# Mutations in a minibinder against a BPL/LPL catalytic domain protein

The starting design is a 67-residue minibinder with no reliably predicted position on its target, a BPL/LPL catalytic domain-containing protein from a Verrucomicrobiota bacterium. All structures and outcomes here come from computation, not from experiment.

Target sequence: MIFAALTEVLDPEPHNAALNMALDEVLLASCTAPLLRVYRWAQPAVSFGYFGKVADVEAAWPGREMVRRWTGGGIVPHGTDVTYTLIVPRGCAFARRAPEESYRAIHEQLAVLLAAHGAEVRVTTIASNPISAACFENPARYDILAAEGKVAGAAQRRTRAGLLHQGSIQSVARPAEVGAQLGKTFTTMLTRRPLTPDELAAGNALAAAKYATEAWLRRV

Starting binder sequence: MVKELNFSEDELIDLVFGDDGSDDDDNWEFDYIFSISPDGKPKYFLIRTNKDNPDVIVYRYYFYDLW

The two are predicted to dock like this:
Amino acid sequence: MIFAALTEVLDPEPHNAALNMALDEVLLASCTAPLLRVYRWAQPAVSFGYFGKVADVEAAWPGREMVRRWTGGGIVPHGTDVTYTLIVPRGCAFARRAPEESYRAIHEQLAVLLAAHGAEVRVTTIASNPISAACFENPARYDILAAEGKVAGAAQRRTRAGLLHQGSIQSVARPAEVGAQLGKTFTTMLTRRPLTPDELAAGNALAAAKYATEAWLRRV
Amino acid sequence: MVKELNFSEDELIDLVFGDDGSDDDDNWEFDYIFSISPDGKPKYFLIRTNKDNPDVIVYRYYFYDLW
């Protein structure tokens, strides 16, 4: 159990990549309690971290919709993964945890969930040597691994508003079922609410002003 | 230019969450980005932003897995 209480923001409509990234930032700016958003992508996409070089993404994933994340981390393909974000306001004790501790805590609960769905996985304690430019293929400390490779990873950003944790779970046999159970693995006091029209409007505005722009995408 | 800075975790959290209002008085915020570099080492990036002007100063805090 990571959170005393958690609200799942229900967002069933698939979105383009820029809107998905913008919604996470909008929710962090306005949240007053820990939130979970599990979401889908309108078409195959690739996200990459704040410091990533766009040329590397274009080389690895030619022709695929690209978006630069506000968080760090590497290149992550989307479309068939379970993509989720935890949004933790500054007033929640979890937002003040050490970065590696928070990463481990989330992934230990994810590993329990994945094992309950029949996956043979472990949370790694040792970084491996880079295998490819696609950073999701390179296990990092506290990623979740199966025999065939990395299954889950995440990237984080802390701002004055709180903690943003953007995660991806790959190679899941039943992604809708795993996605539906994420909230219950993080809390015993799960509530749900829809994404509001105001949040969606703010997300679209931020996507247009930032995440969908060439200036943001190609900042490096 | 990127400079390495040494912060304790408490100092880092205090910088980011400047909830006592000190960062507001300076019109600057710190963001903290956790990442794992290609060499496998965790990297903790501090980014300084101005609320009124986009002026980003990137600071790095390296957390070594030494113990």
């Amino acid at each position: 159990m990571i959170f005393a209480a958690l609200t799942e923001v229900l967002d069933p409509e698939p979105h383009n990549a820029a809107l998905n990234m913008a919604l996470d930032e909008v929710l962090l700016a306005s949240c007053t309690a820990p939130l979970l958003r599990v979401y889908r992508w309108a078409q195959p996409a690739v996200s990459f971290g704040y410091f990533g070089k766009v040329a590397d993404v274009e080389a690895a994933w030619p022709g695929r919709e690209m978006v630069r994340r506000w968080t760090g981390g590497g290149i992550v393909p989307h479309g068939t993964d379970v993509t989720y974000t935890l949004i933790v306001p500054r007033g929640c004790a979890f937002a003040r945890r050490a970065p590696e501790e928070s990463y481990r805590a989330i992934h230990e609960q994810l590993a329990v969930l994945l094992a309950a769905h029949g996956a043979e996985v472990r949370v790694t304690t040792i970084a491996s040597n880079p295998i490819s430019a696609a950073c999701f293929e390179n296990p990092a400390r506290y990623d979740i691994l199966a025999a065939e490779g990395k299954v889950a990873g995440a990237a984080q950003r802390r701002t004055r508003a709180g903690l943003l944790h953007q995660g991806s779970i790959q190679s899941v046999a039943r992604p809708a079922e795993v996605g539906a159970q994420l909230g219950k693995t993080f809390t015993t006091m799960l509530t749900r609410r829809p994404l509001t029209p105001d949040e969606l409007a703010a997300g679209n505005a931020l996507a247009a002003a930032k995440y969908a722009t060439e200036a943001w995408l190609r900042r490096v | 230019m990127v400079k390495e800075l040494n912060f304790s975790e408490d100092e880092l959290i205090d910088l980011v969450f400047g909830d006592d209002g000190s960062d507001d008085d300076d019109n600057w915020e710190f963001d903290y980005i956790f990442s794992i570099s290609p060499d496998g080492k965790p990297k903790y990036f501090l980014i300084r932003t101005n609320k009124d002007n986009p002026d980003v100063i990137v600071y790095r805090y390296y957390f070594y897995d030494l113990w």

Each design mutates the template, meaning the best binder so far, and is compared with it. Residues belong to the binder unless marked as the target's.

## Glutamate in place of Lys51, asparagine in place of Asp65

Both positions lie in loops, with no dependable contacts. Predicted binding is about the same, and the template stays. The binder's placement remains uncertain.

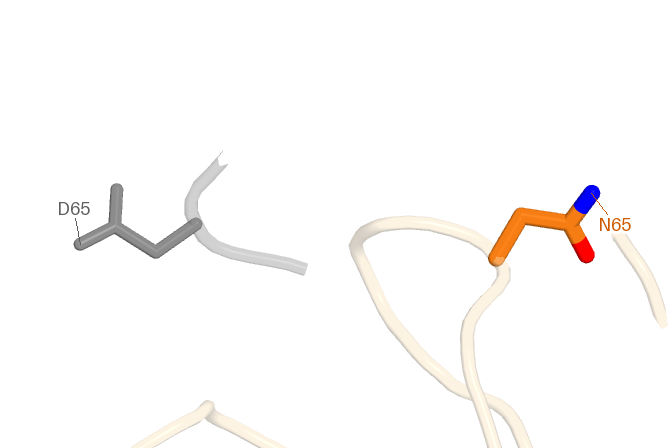
Asparagine (orange) in place of Asp65 (gray), with the old binder laid onto the new pose; target residues, blue in other close-ups, are too distant to draw. The close-ups each come from a single predicted structure, whose polar contacts are dashed; the description keeps to bonds found in a majority of the models.

## Threonine in place of Phe45

Phe45, in the second strand, has no identifiable partner yet. The design performs much like the template in silico and is set aside. It still lacks a settled position.

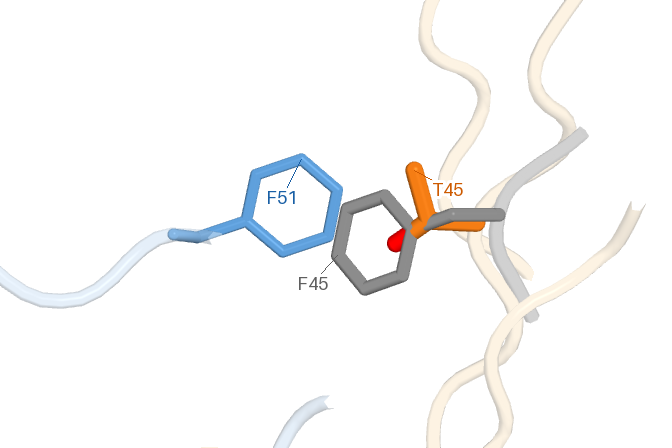
Threonine in place of Phe45, beside target Phe51.

## Threonine in place of Val16, isoleucine in place of Pro38

Val16 is in the helix and Pro38 in a loop, neither with trustworthy contacts. The pair is predicted to weaken binding and is dropped. With neither complex well defined, the cause is unclear.

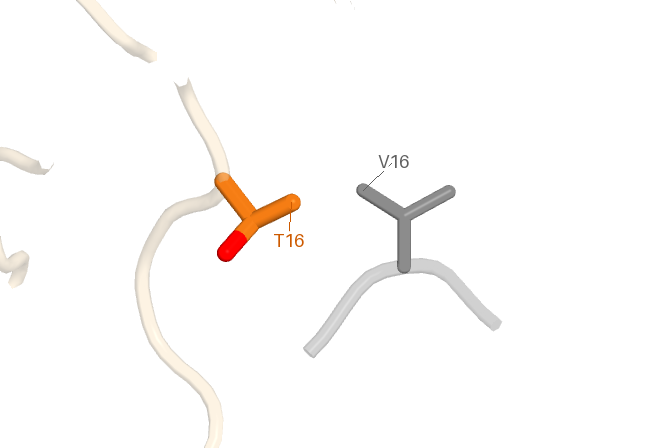
Threonine in place of Val16, with the old binder laid onto the new pose and no target residue nearby.

## Valine in place of Ile13

Ile13 is a helix residue with no assignable contacts. Predicted binding is stronger, and this design becomes the template. The binder now has a defined position, with Val13 against target Arg96 and Arg158. Valine, one carbon smaller, may fit better beside these long side chains.

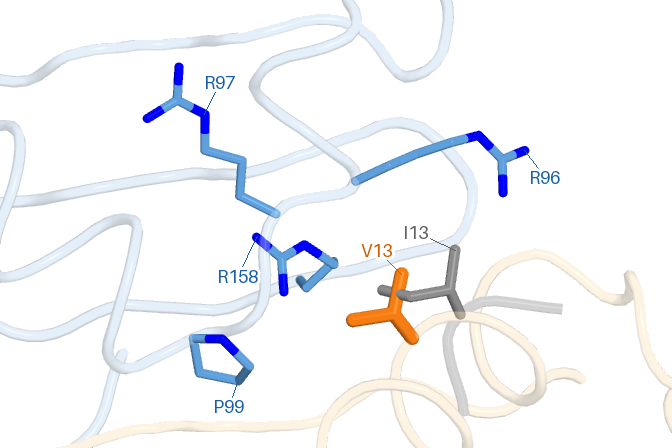
Valine in place of Ile13, with target Arg96, Arg97, Pro99 and Arg158.

## Methionine in place of Glu9, aspartate in place of Glu29

Glu9, in the helix, touches target Ala98 and Pro99 and hydrogen-bonds to the backbone of target Glu100, close to its negative charge. Glu29, in the first strand, rests against target Arg160. Predicted binding is far weaker, and both mutations are discarded. The binder can no longer be placed reliably. Methionine's side chain cannot replace that hydrogen bond, though the shorter aspartate could also contribute.

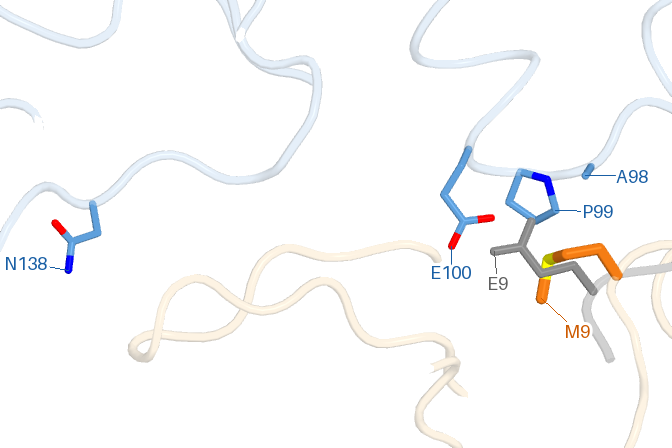
Methionine in place of Glu9, near target Ala98, Pro99 and Glu100.

## Leucine in place of Glu29, methionine in place of Ile33, aspartate in place of Pro38

Glu29 contacts target Arg160, while Pro38 has no consistent partner. Ile33, in the first strand, sits among target Tyr50, Phe51, Thr71 and Arg157. The design outperforms the template in silico and replaces it. Met33 keeps the same partners, Leu29 only grazes target Arg160, and Asp38 stays free. Tyr44 gains a hydrogen bond to target Glu100, while Tyr32 loses one to target Arg158. Flexible methionine may suit its partly aromatic patch, but no mutation is isolated.

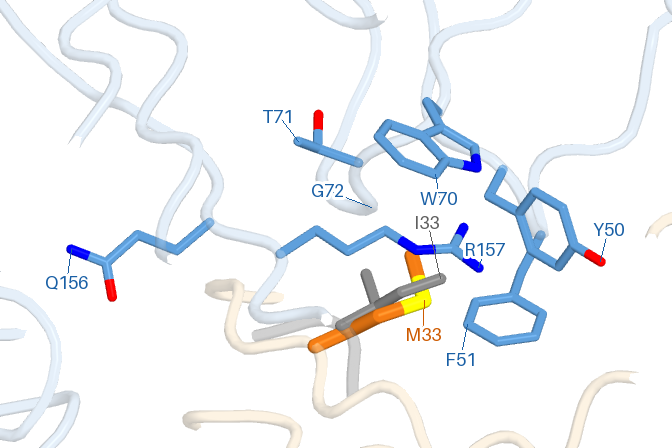
Methionine in place of Ile33, among target Tyr50, Phe51, Thr71 and Arg157.

## Valine in place of Ile47

Ile47, in the second strand, lies against target Tyr50 and Phe51. The mutation is predicted to destabilize the complex and is not kept. Val47 only brushes target Phe51 and Arg157, suggesting that isoleucine's extra carbon is needed to reach the rings.

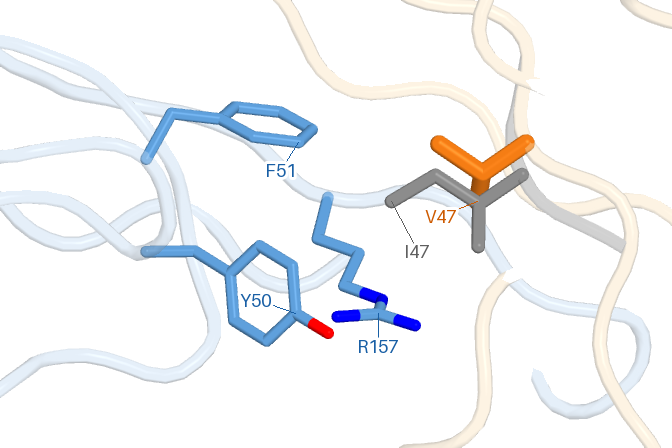
Valine in place of Ile47, with target Tyr50, Phe51 and Arg157.

## Glutamate in place of Asp14

Asp14, in the helix, forms a salt bridge with target Arg96. Predicted binding is essentially unchanged, so aspartate stays. Glu14 loses the bridge, while Asp55 meets target Trp216 and Arg60 meets target Phe51. The bridge may matter little, or these gains may offset it.

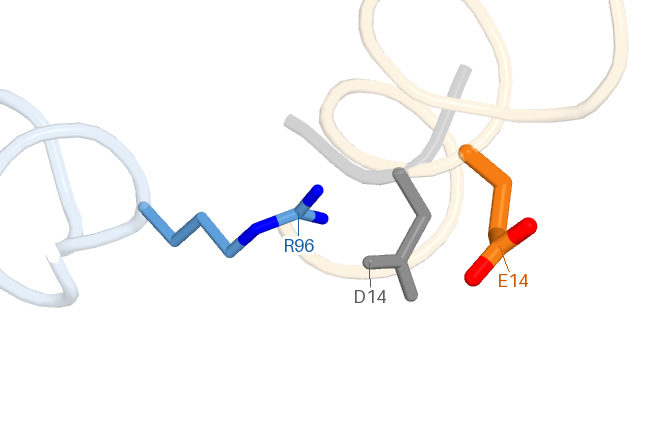
Glutamate in place of Asp14, near target Arg96.

## Tyrosine in place of Met33

Met33 nestles against target Tyr50, Phe51, Thr71 and Arg157. Tyrosine is predicted to weaken binding greatly, and the template stands. No dependable placement remains, possibly because a rigid, hydroxyl-bearing ring cannot fit where aliphatic chains do.

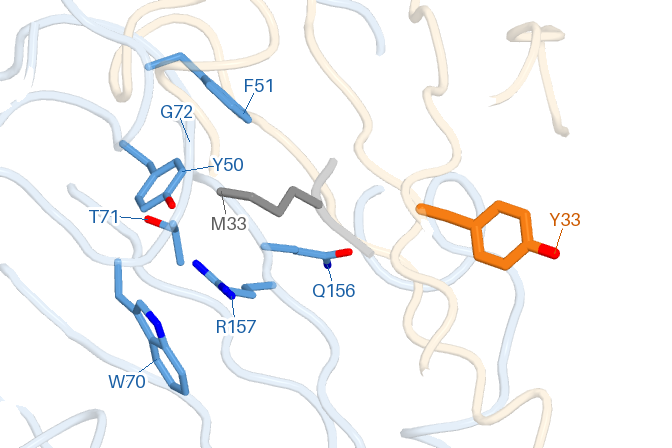
Tyrosine in place of Met33, laid onto the earlier pose beside target Tyr50, Phe51, Thr71 and Arg157.

## Glutamate in place of Asp10, leucine in place of Val13, tryptophan in place of Ile36

In the helix, Asp10 skims target Ala98 and Val13 contacts target Arg96 and Arg158. Ile36, in the first strand, just reaches target Tyr103. The design underperforms in silico and is dropped. Glu10 gains a salt bridge to target Arg96, and Trp36 meets target Ala140 and Arg141. However, Leu13 loses target Arg158, and Tyr44 loses its hydrogen bond to target Glu100. A larger residue at 13 may seat the helix less well, though the other mutations could be responsible.

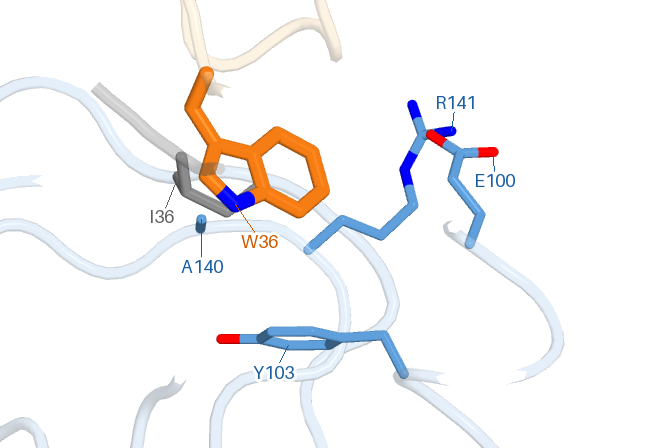
Tryptophan in place of Ile36, with target Glu100, Tyr103, Ala140 and Arg141.

## Glutamine in place of Glu9, aspartate in place of Ile57

Glu9 lies along target Ala98, Pro99 and Glu100, hydrogen-bonding to the last one's backbone despite their like charges. Ile57, in a loop, touches target Tyr50. The pair is predicted to strengthen binding and is carried forward. The binder shifts, and Gln9 retains only target Ala98. Asp57 hydrogen-bonds to target Tyr50 and forms a salt bridge with target Arg219. Reduced repulsion at 9, the new polar contacts, or both may explain the gain.

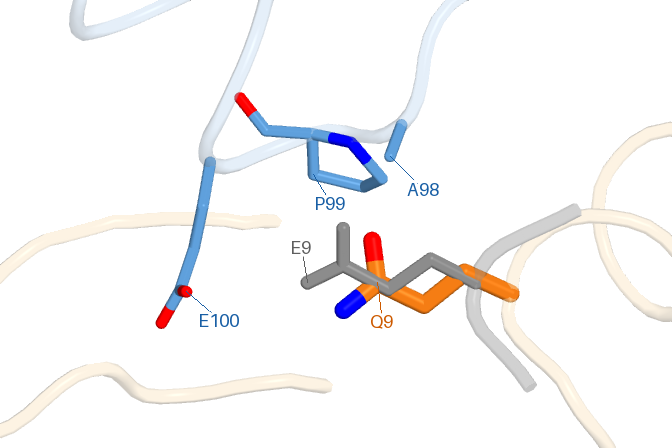
Glutamine in place of Glu9, beside target Ala98, Pro99 and Glu100.

## Threonine in place of Phe45, glutamate in place of Ile47

Both old residues touch target Phe51, and Ile47 also touches target Tyr50. Predicted binding is much weaker, so neither mutation is kept. The binder's position becomes uncertain. A charge against the aromatic rings is a plausible cause, although the two effects are not separated here.

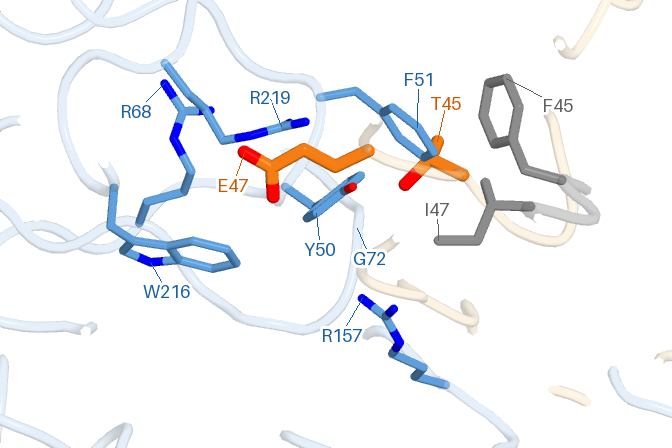
Glutamate in place of Ile47 and threonine in place of Phe45, laid onto the earlier pose near target Tyr50, Phe51 and Arg157.

## Leucine in place of Asp39

Asp39 is a loop residue with no lasting target contact. The design underperforms in silico and is set aside. Leu39 finds no partner either, but the binder shifts and Asp55 loses its packing against target Lys210. Local contacts do not explain the result.

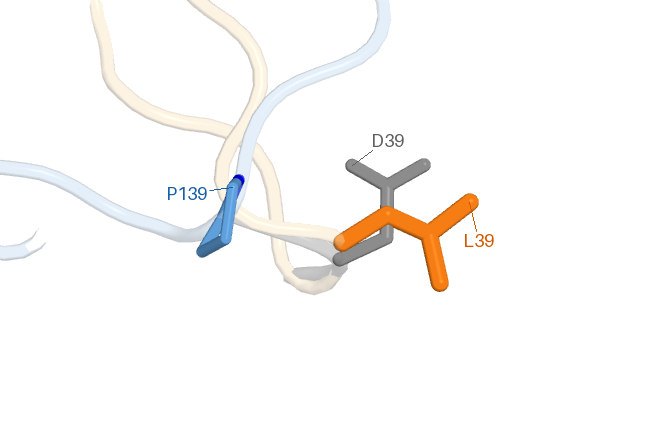
Leucine in place of Asp39, with target Pro139.

## Glutamate in place of both Asp14 and Pro42

Asp14 now only grazes target Arg96, and Pro42, in the second strand, lightly touches target Glu100 and Cys135. The pair is predicted to destabilize the complex severely and is discarded. No reliable placement survives. Since Glu14 was tolerated earlier, suspicion falls on Glu42, which may repel target Glu100 or remove a useful backbone constraint.

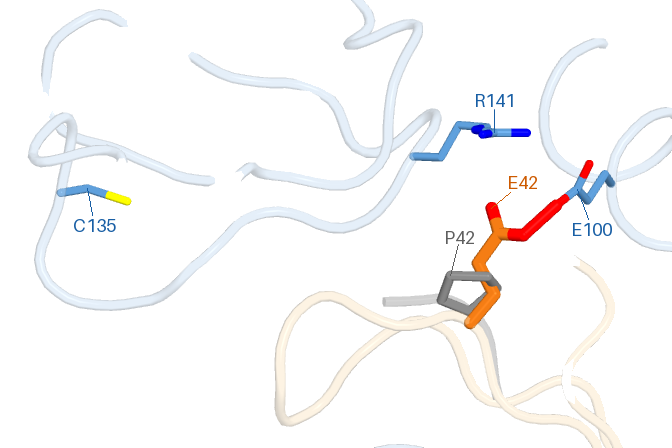
Glutamate in place of Pro42, near target Glu100, Cys135 and Arg141.

## Histidine in place of Phe34, leucine in place of Phe45

Phe34, in the first strand, contacts target Pro99, Glu100, Tyr103 and Gln156, pairing backbones with the last. Phe45 touches target Phe51. Predicted binding is far weaker, and the template stays. In a shifted pose, Leu45 still reaches target Phe51, while His34 makes backbone hydrogen bonds with target Gly73 and Gln156 but loses the packing. The smaller, more polar ring at 34 is the likelier cause.

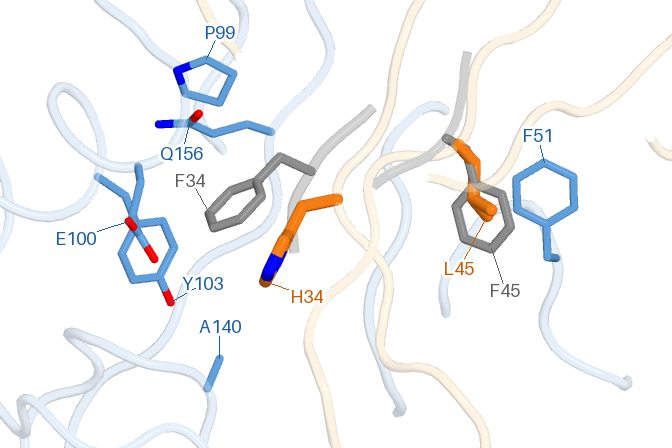
Histidine in place of Phe34 and leucine in place of Phe45, with target Phe51, Pro99, Tyr103 and Gln156.

## Leucine in place of Tyr32, glycine in place of Ser37

In the first strand, Tyr32 touches target Pro99 and pairs backbones with target Arg158, while Ser37 has no regular partner. The design is predicted to stabilize the complex and becomes the template. Leu32 preserves both contacts, Gly37 adds none, and Gln9 gains hydrogen bonds to target Glu100. The smaller residues may let the helix settle differently, but their shares are unknown.

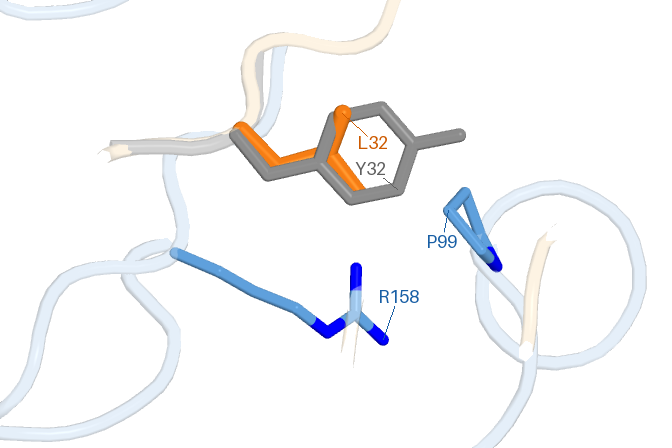
Leucine in place of Tyr32, beside target Pro99 and Arg158.

## Leucine in place of Met33, threonine in place of Phe45, glutamate in place of Asp57

Met33 contacts target Tyr50, Phe51, Thr71 and Arg157, Phe45 touches target Phe51, and Asp57 engages target Tyr50 and Arg219. Predicted binding is stronger, and all three mutations are kept. Leu33 and Thr45 retain their partners. Glu57 keeps the hydrogen bond to target Tyr50 but loses the salt bridge. Leucine may fit its patch better, although the contacts offer no clear explanation.

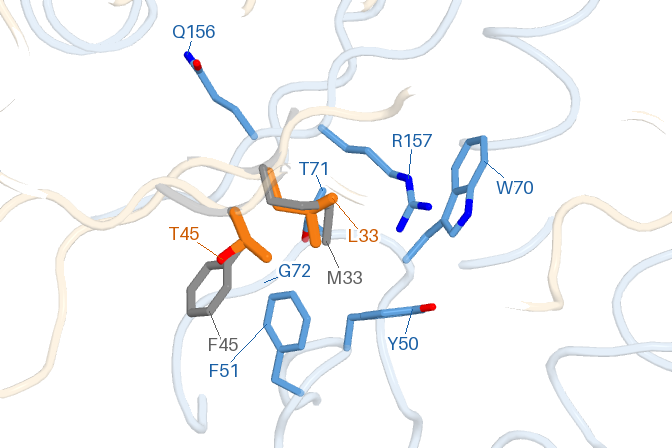
Leucine in place of Met33 and threonine in place of Phe45, among target Tyr50, Phe51, Thr71 and Arg157.

## Glutamate in place of Asp23

Asp23 sits in a loop without a persistent target contact. Predicted binding is about level, and the template is retained. Glu23 is equally unengaged, which probably explains why its extra length matters little.

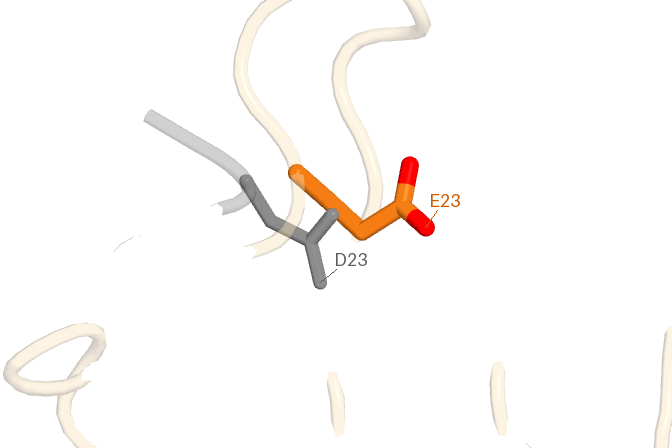
Glutamate in place of Asp23, with no target residue close enough to draw.

## The resulting binder and what the target favors

The best design is the one that introduces Leu33, Thr45 and Glu57 together. It also carries Gln9, Val13, Leu29, Leu32, Gly37 and Asp38, and it far outperforms the starting design in silico, with a confidently modelled interface.

Final binder sequence: MVKELNFSQDELVDLVFGDDGSDDDDNWLFDLLFSIGDDGKPKYTLIRTNKDNPDVEVYRYYFYDLW

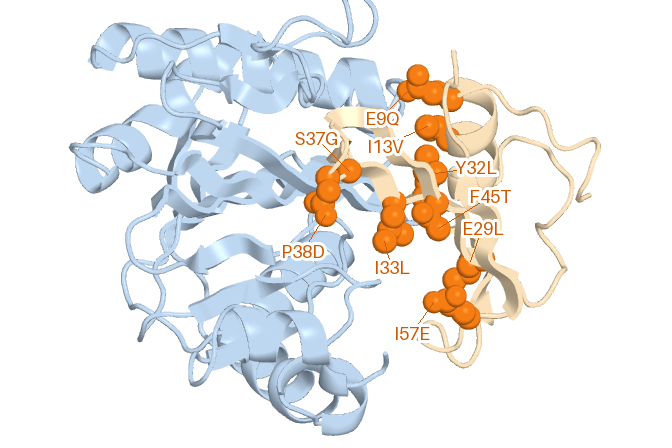
The final complex, with the target pale blue, the binder pale orange and side chains that differ from the start as orange spheres.

The predictions favor a strand that pairs backbones with target Arg158 and Gln156 through positions 32 and 34, with phenylalanine at 34 lying against target Pro99 and Tyr103. Target Tyr50 and Phe51 appear to prefer aliphatic partners: leucine or methionine at 33 and isoleucine at 47. Position 45 need not be aromatic.

On the helix, the favored designs have compact valine at 13 and neutral, hydrogen-bonding glutamine at 9, with Val16 and Phe17 adding packing. Acids complete the modelled interface: Asp19, Asp31 and Asp55 pair with target Arg96, Arg157 and Lys210 respectively, and Glu57 hydrogen-bonds to target Tyr50.

The predictions disfavor tyrosine at 33, valine at 47 and leucine at 39. Less directly, because these came with other mutations, they also argue against glutamate at 42 or 47, histidine at 34, methionine at 9 and leucine at 13.